The target is the copper chaperone PCu(A)C from Alphaproteobacteria, or possibly one domain of it.

Target sequence: MKITILATALTLWPFFASADVTISDGWARASILASRPAAAYLTLTSNQSDQLVAITTPIAGNVTIHAVETDNDGVSRMVEVDGLDLPSGEPVTLAPGSMHLMLMGLSEKLEEGTYLPLTMTFASGARMEVSLPVLGPGAMGPQEEQP

Starting minibinder sequence: PPFFSPEGPFSDEEIRILTEYGAKIARERGVELSERDREELFESLRRDIGPYWDSTDFPDAAVRRFVRVWLERKRRQ

Predicted starting complex, target first:
Amino acid sequence: MKITILATALTLWPFFASADVTISDGWARASILASRPAAAYLTLTSNQSDQLVAITTPIAGNVTIHAVETDNDGVSRMVEVDGLDLPSGEPVTLAPGSMHLMLMGLSEKLEEGTYLPLTMTFASGARMEVSLPVLGPGAMGPQEEQP
Amino acid sequence: PPFFSPEGPFSDEEIRILTEYGAKIARERGVELSERDREELFESLRRDIGPYWDSTDFPDAAVRRFVRVWLERKRRQ
């Protein structure tokens, strides 16, 4: 007579560390002047509709999102956006010439070969911490620096 | 504002930093700047770079264009 008592140890519950938001192709451009803003770029994909509403880092006083807008006269300009909409399952790309994170009030310049820590907060209440590689001051993407 | 405005013209401290960055760019192009050359570059940058600095995040591109043209003028002298 075998009595198998499975005391299932639920103590090995995988933490819900799987983010609803995935970050890819993240990077920052090395600074030449700490007294001027720096830029960072990434691609965000959320499996649920969400919105990036705040970004912080210990090395900047403020982080904002800027996008290119073209008016009815065909004039393009960079404008600050209040939040970045993340449609469910659709990658949203910040890249040179389209959108970027603007880091203002740097306490130190971004050095090539270091990492930029960011904390991102979403309208859903999700919070993410990431470290972006800092590339050369003329970089256009993570694969190659192109002056 | 529709563009992120620069904080106005570059200060002398900022121009000094851009001058040293410009010397690095010259070295990449095979030109080692003397102290006199760096002084000339500093004065040229201070005079001519400010109003055209793009408010986007590319001081590298602006300084590279400036140094390339500046080296060409210097070579013709």

All structures and binding effects described here were computed, and none was measured.

Round 1 introduced Ser55Ala into the binder's second helix, and the predicted grip on the target tightened. Neither serine nor alanine made a steady contact with the target, but the binder settled into a different pose. The backbone of its Asp57 gained a hydrogen bond to target Arg29, while its Pro59 lost contact with target Ile32. Alanine favors helices more than serine does, so it may have acted indirectly, by adjusting the neighboring loop. This variant became the working design.

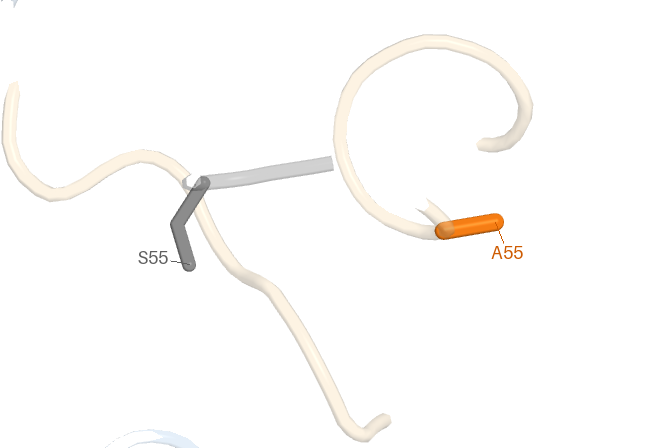
Ser55Ala, with the old binder laid onto the new pose, the old side chain gray and the new one orange; target residues, blue in these close-ups, are too distant to appear. These views use one predicted model apiece and draw its polar contacts as dashes; the text goes by what most predictions agree on, which may be fewer bonds.

In round 2, the Glu14Met variant's affinity was estimated to be far lower than that of the working design. Glu14, in the binder's first helix, had packed against target Leu33 and Ser35, hydrogen-bonded to Ser35 and formed a salt bridge with Arg36. With methionine, no reliable binding pose was found. Methionine is flexible and packs well but has no charge, so the loss of the polar links was a likely cause.

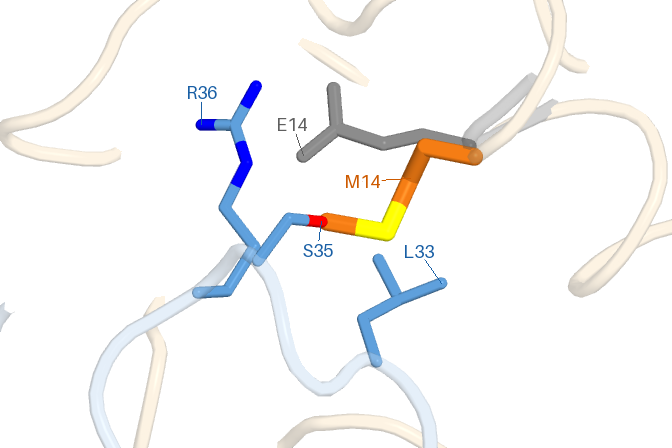
Glu14Met, laid onto the earlier design's pose, with target Leu33, Ser35 and Arg36.

For round 3, Phe10Glu/Tyr21Phe was built from the working design, and it was predicted to be much the weaker binder. The binder's loop residue Phe10 had rested against target Leu33 and Arg36, and Tyr21 of its first helix against Ile32. The variant could not be placed with confidence. Glutamate would suit the leucine poorly, whereas phenylalanine would keep the ring at position 21, but the two effects could not be separated.

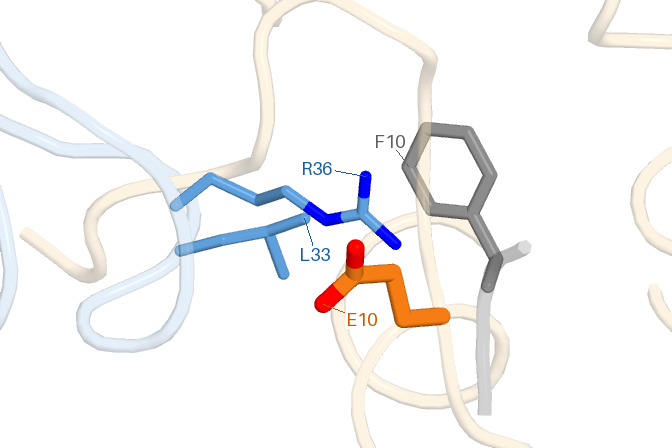
Phe10Glu, laid onto the earlier design's pose, with target Leu33 and Arg36.

With Pro2Leu, in round 4, the modelled grip neither tightened nor loosened appreciably. Pro2, near the binder's N terminus, had only grazed target Met78, and leucine found no lasting partner. As the pose shifted, binder Thr56 gained a backbone hydrogen bond to target Arg29 and packed against Ala39 and His100. However, binder Trp53 left target Arg36, and binder Phe58 left Arg29. These gains and losses may have cancelled, and the mutation was not kept.

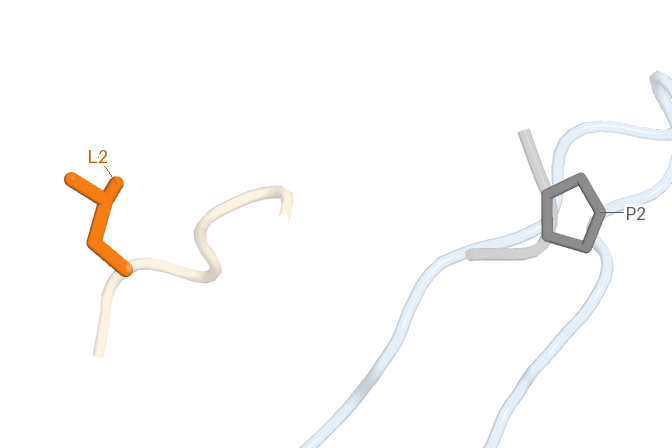
Pro2Leu, with the old binder laid onto the new pose and no target residue near enough to draw.

Round 5 tested Phe3Gln, whose estimated affinity was close to that of the working design. The binder's Phe3 had by then only brushed target Met78, and glutamine similarly brushed Met104. The pose moved, taking binder Glu7 away from target Arg36 and Pro37. With so little contact to lose, the ring at position 3 appeared dispensable, but the working design stayed unchanged.

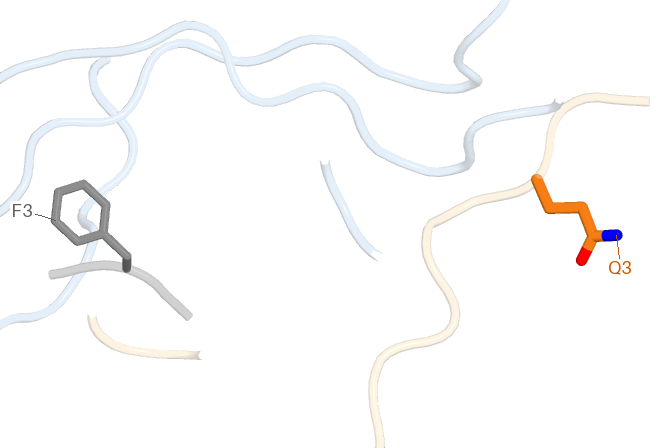
Phe3Gln, with the old binder laid onto the new pose and no target residue within drawing range.

Round 6 combined Pro2Ile/Asp57Thr, giving a binder predicted to be weaker than the working design. Isoleucine lost the faint contact of Pro2 with target Met78. Asp57, in the loop after the binder's second helix, had hydrogen-bonded through its backbone to target Arg29 and had also bonded to the backbone of Gly97. Threonine merely skimmed Arg29, and in the altered pose binder Trp53 lost target Arg36. Since position 2 had tolerated leucine, Asp57Thr was the more plausible cause, although it was not tested alone.

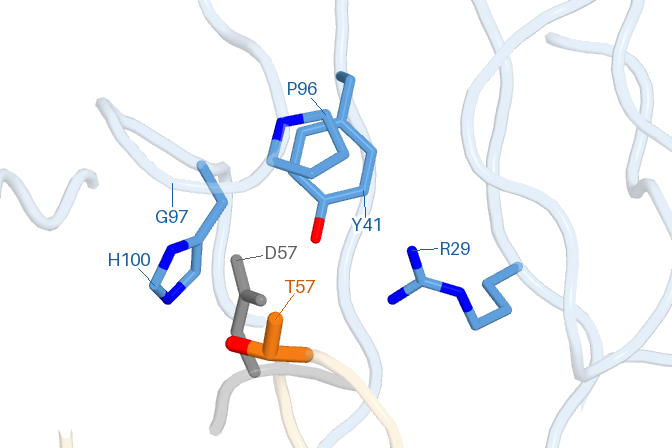
Asp57Thr with target Arg29, Tyr41, Pro96, Gly97 and His100.

Under Glu14Gln, in round 7, the computed grip loosened sharply. No dependable pose remained in place of the one in which the binder's glutamate had engaged target Leu33, Ser35 and Arg36. Glutamine has nearly the same shape and can still form hydrogen bonds, but it cannot form a salt bridge. Together with the methionine result, this pointed to a need for negative charge beside Arg36.

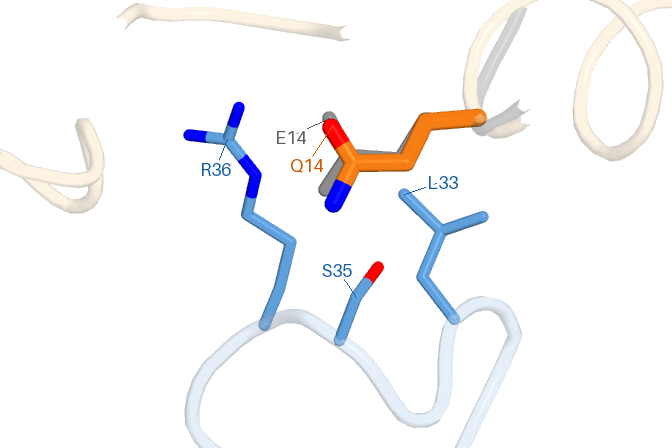
Glu14Gln, laid onto the earlier design's pose, with target Leu33, Ser35 and Arg36.

In round 8, the affinity of Asp60Val was estimated to fall far below that of the working design. Asp60, in the binder's third helix, had lain against target Pro137 and Gly138. Valine kept Pro137 but exchanged Gly138 for Ile32, and the pose shifted, breaking the backbone hydrogen bond from binder Asp57 to target Arg29. Aspartate often stabilizes the start of a helix, so the branched valine may have disturbed the adjoining loop. The contacts alone did not account for so large a drop.

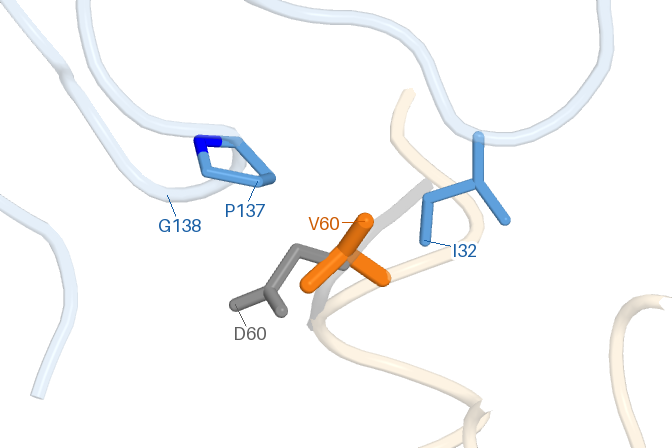
Asp60Val with target Ile32, Pro137 and Gly138.

The round 9 variant, Pro1Ile/Phe10Gln, was predicted to be a much weaker binder than the working design. It yielded no trustworthy pose. The binder's Pro1 had made only glancing contact with target Ser76, whereas Phe10 had packed against Leu33 and Arg36. Both variants with a polar residue at position 10 had now fared badly, suggesting that this site needed a hydrophobic surface, though each carried a second mutation.

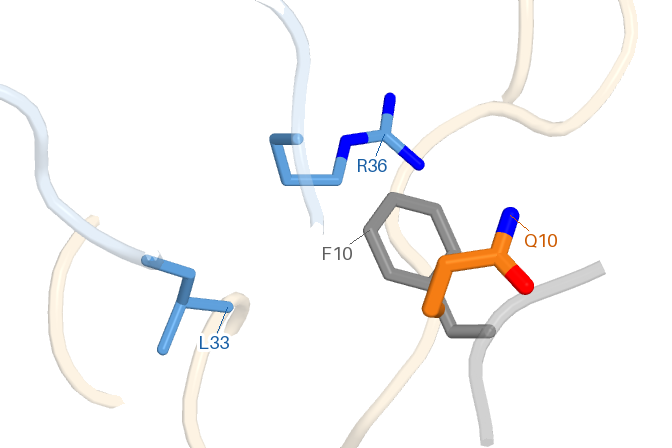
Phe10Gln with target Leu33 and Arg36.

Round 10 introduced Glu14Trp, and the predicted grip loosened greatly. Again, the binder could not be positioned reliably. Tryptophan offered a broad surface for target Leu33, but it could not reproduce the carboxylate's links to Ser35 and Arg36. Flexible, polar and aromatic replacements had thus all met the same fate, and their shared lack of charge was the simplest explanation.

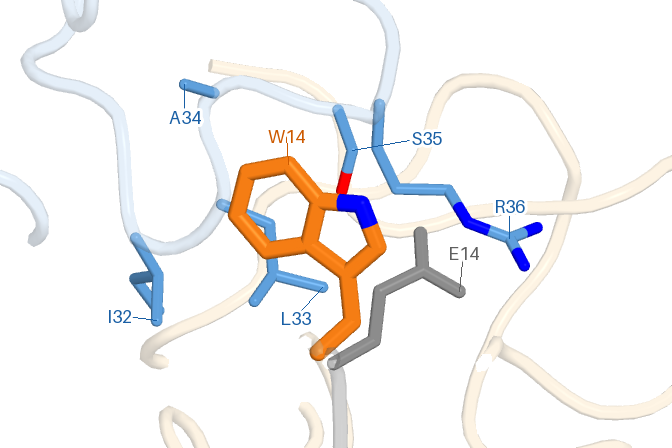
Glu14Trp, laid onto the earlier design's pose, with target Ile32, Leu33, Ala34, Ser35 and Arg36.

Round 11 paired Glu7Phe/Phe58Asn, and the estimated affinity was higher than that of the working design. In the binder's N-terminal loop, Glu7 had packed against target Arg36 and Pro37. Phenylalanine instead met Pro37 and Met104, two nonpolar partners well suited to its ring. In the loop after the second helix, Phe58 had touched target Arg29, Gly138 and Met140, while the smaller asparagine kept only Arg29.

The pose also shifted, allowing binder Asp57 to pack against target Tyr41 and hydrogen-bond to it through both backbone and side chain. The gain could have come from the new hydrophobic contact, the repositioned loop or both, so neither mutation could be credited alone. Both were carried forward with Ser55Ala as the new working design.

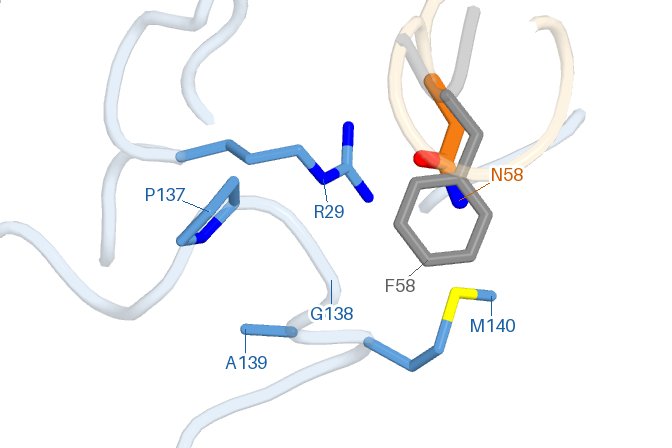
Phe58Asn with target Arg29, Pro137, Gly138, Ala139 and Met140.

In round 12, Phe7Leu was built from this design and was predicted to be neither stronger nor weaker. The binder's leucine retained target Pro37 and exchanged Met104 for Arg36. Evidently neither the aromatic ring nor its contact with Met104 was essential, and another sizable hydrophobic group could serve. The working design kept phenylalanine.

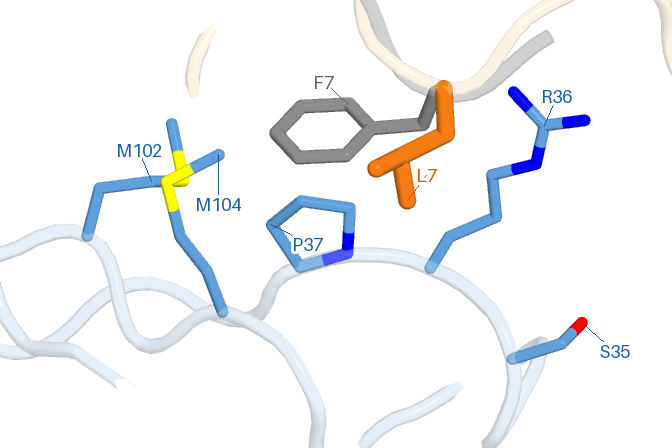
Phe7Leu with target Ser35, Arg36, Pro37, Met102 and Met104.

Round 13 tried Glu14Met in the updated working design, and the modelled grip loosened severely. The binder's glutamate had still packed against target Leu33 and held its polar links to Ser35 and Arg36. Without it, no credible pose emerged. The contacts acquired in round 11 apparently could not compensate for this anchor.

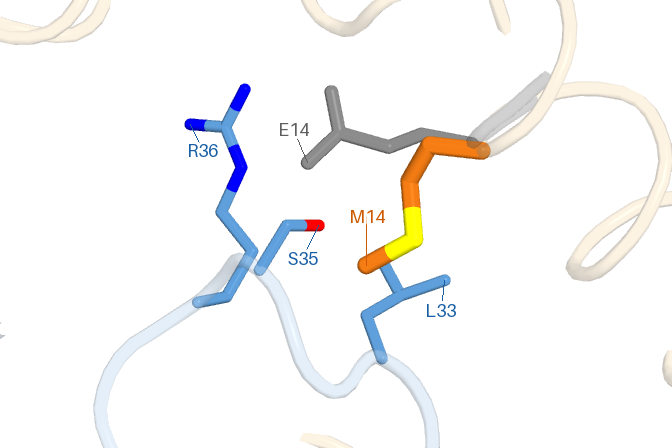
Glu14Met in the updated binder, laid onto the earlier design's pose, with target Leu33, Ser35 and Arg36.

In round 14, Glu14Met/Tyr21Phe had an estimated affinity far below that of the working design. No pose was reliable enough to show whether the binder's Phe21 preserved the tyrosine's contact with target Ile32. Glu14Met alone had already produced such a result, so the round showed only that Tyr21Phe did not rescue it. The value of the tyrosine hydroxyl remained unknown.

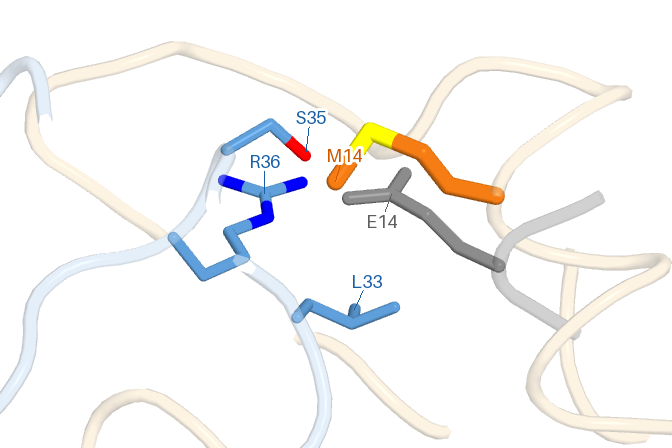
Glu14Met from the double mutant, with target Leu33, Ser35 and Arg36.

Round 15 made Trp53Phe/Asp57Glu, which was predicted to bind more weakly than the working design. Trp53, in the binder's second helix, had spanned target Ile32, Leu33 and Arg36, but the smaller phenylalanine held no steady contact. At binder position 57, glutamate kept the hydrogen bonds to target Arg29 and Gly97, the side-chain bond to Tyr41 and the packing on His100. It added a hydrogen bond to His100 and reached Met78 and Pro96, while losing its packing and backbone bond to Tyr41. The missing tryptophan surface may have outweighed these additions, although the longer acid could also have contributed to the decline.

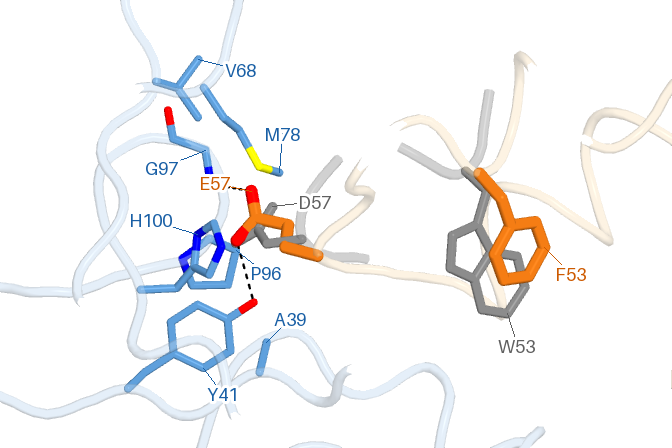
Asp57Glu and Trp53Phe with target Ala39, Tyr41, Val68, Met78, Pro96, Gly97 and His100.

With Phe7Tyr/Asp57Met, in round 16, the predicted grip loosened. Tyrosine at binder position 7 touched target Arg36 and Pro37 instead of Pro37 and Met104. Methionine at position 57 packed against target Pro37, Ala39, Met78, His100 and Met102, but gave up the aspartate's hydrogen bonds to Arg29, Tyr41 and Gly97. The pose shifted, bringing binder Pro59 against target Ile32. Leucine had made the same exchange at position 7 without penalty, so the lost hydrogen bonds were the likelier cause, though an effect of the tyrosine hydroxyl could not be excluded.

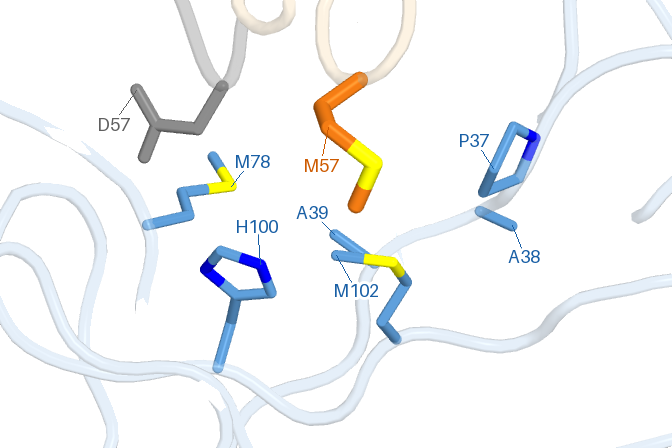
Asp57Met, with the old binder laid onto the new pose, beside target Pro37, Ala38, Ala39, Met78, His100 and Met102.

The best design overall was therefore that of round 11, Glu7Phe/Ser55Ala/Phe58Asn. It was predicted to bind far better than the starting design, and its interface was modelled with confidence.

Final sequence: PPFFSPFGPFSDEEIRILTEYGAKIARERGVELSERDREELFESLRRDIGPYWDATDNPDAAVRRFVRVWLERKRRQ

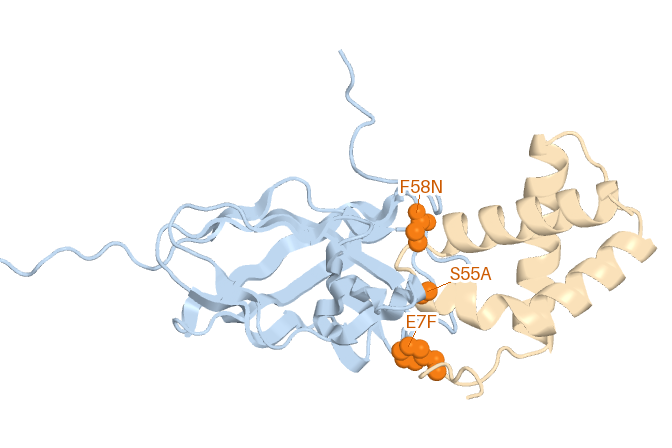
The whole final complex, with the target pale blue, the binder pale orange and the side chains that differ from the start as orange spheres.

Above all, the predictions favored a binder that gripped the target loop from Ile32 to Pro37. The clearest requirement was glutamate at binder position 14, paired with target Ser35 and Arg36, and the backbones of binder Gly8 and Pro9 also hydrogen-bonded to Arg36. Around these polar links, binder Phe10, Ile17, Leu18 and Trp53 covered target Leu33, while Tyr21 and Trp53 covered Ile32. Either phenylalanine or leucine suited binder position 7, against target Pro37.

At a second patch, the predictions favored binder Asp57, hydrogen-bonded to target Arg29, Tyr41 and Gly97. It was flanked in the binder by Ala55, which made no steady target contact, Asn58 against target Arg29, and Asp60 against target Pro137 and Gly138. Single changes at binder positions 2 and 3 made little difference. The changes to avoid were neutral residues at position 14 and valine at 60. On the less certain evidence of paired mutations, the predictions also argued against polar residues at 10, a smaller ring at 53, and trading the hydrogen bonds at 57 for nonpolar packing.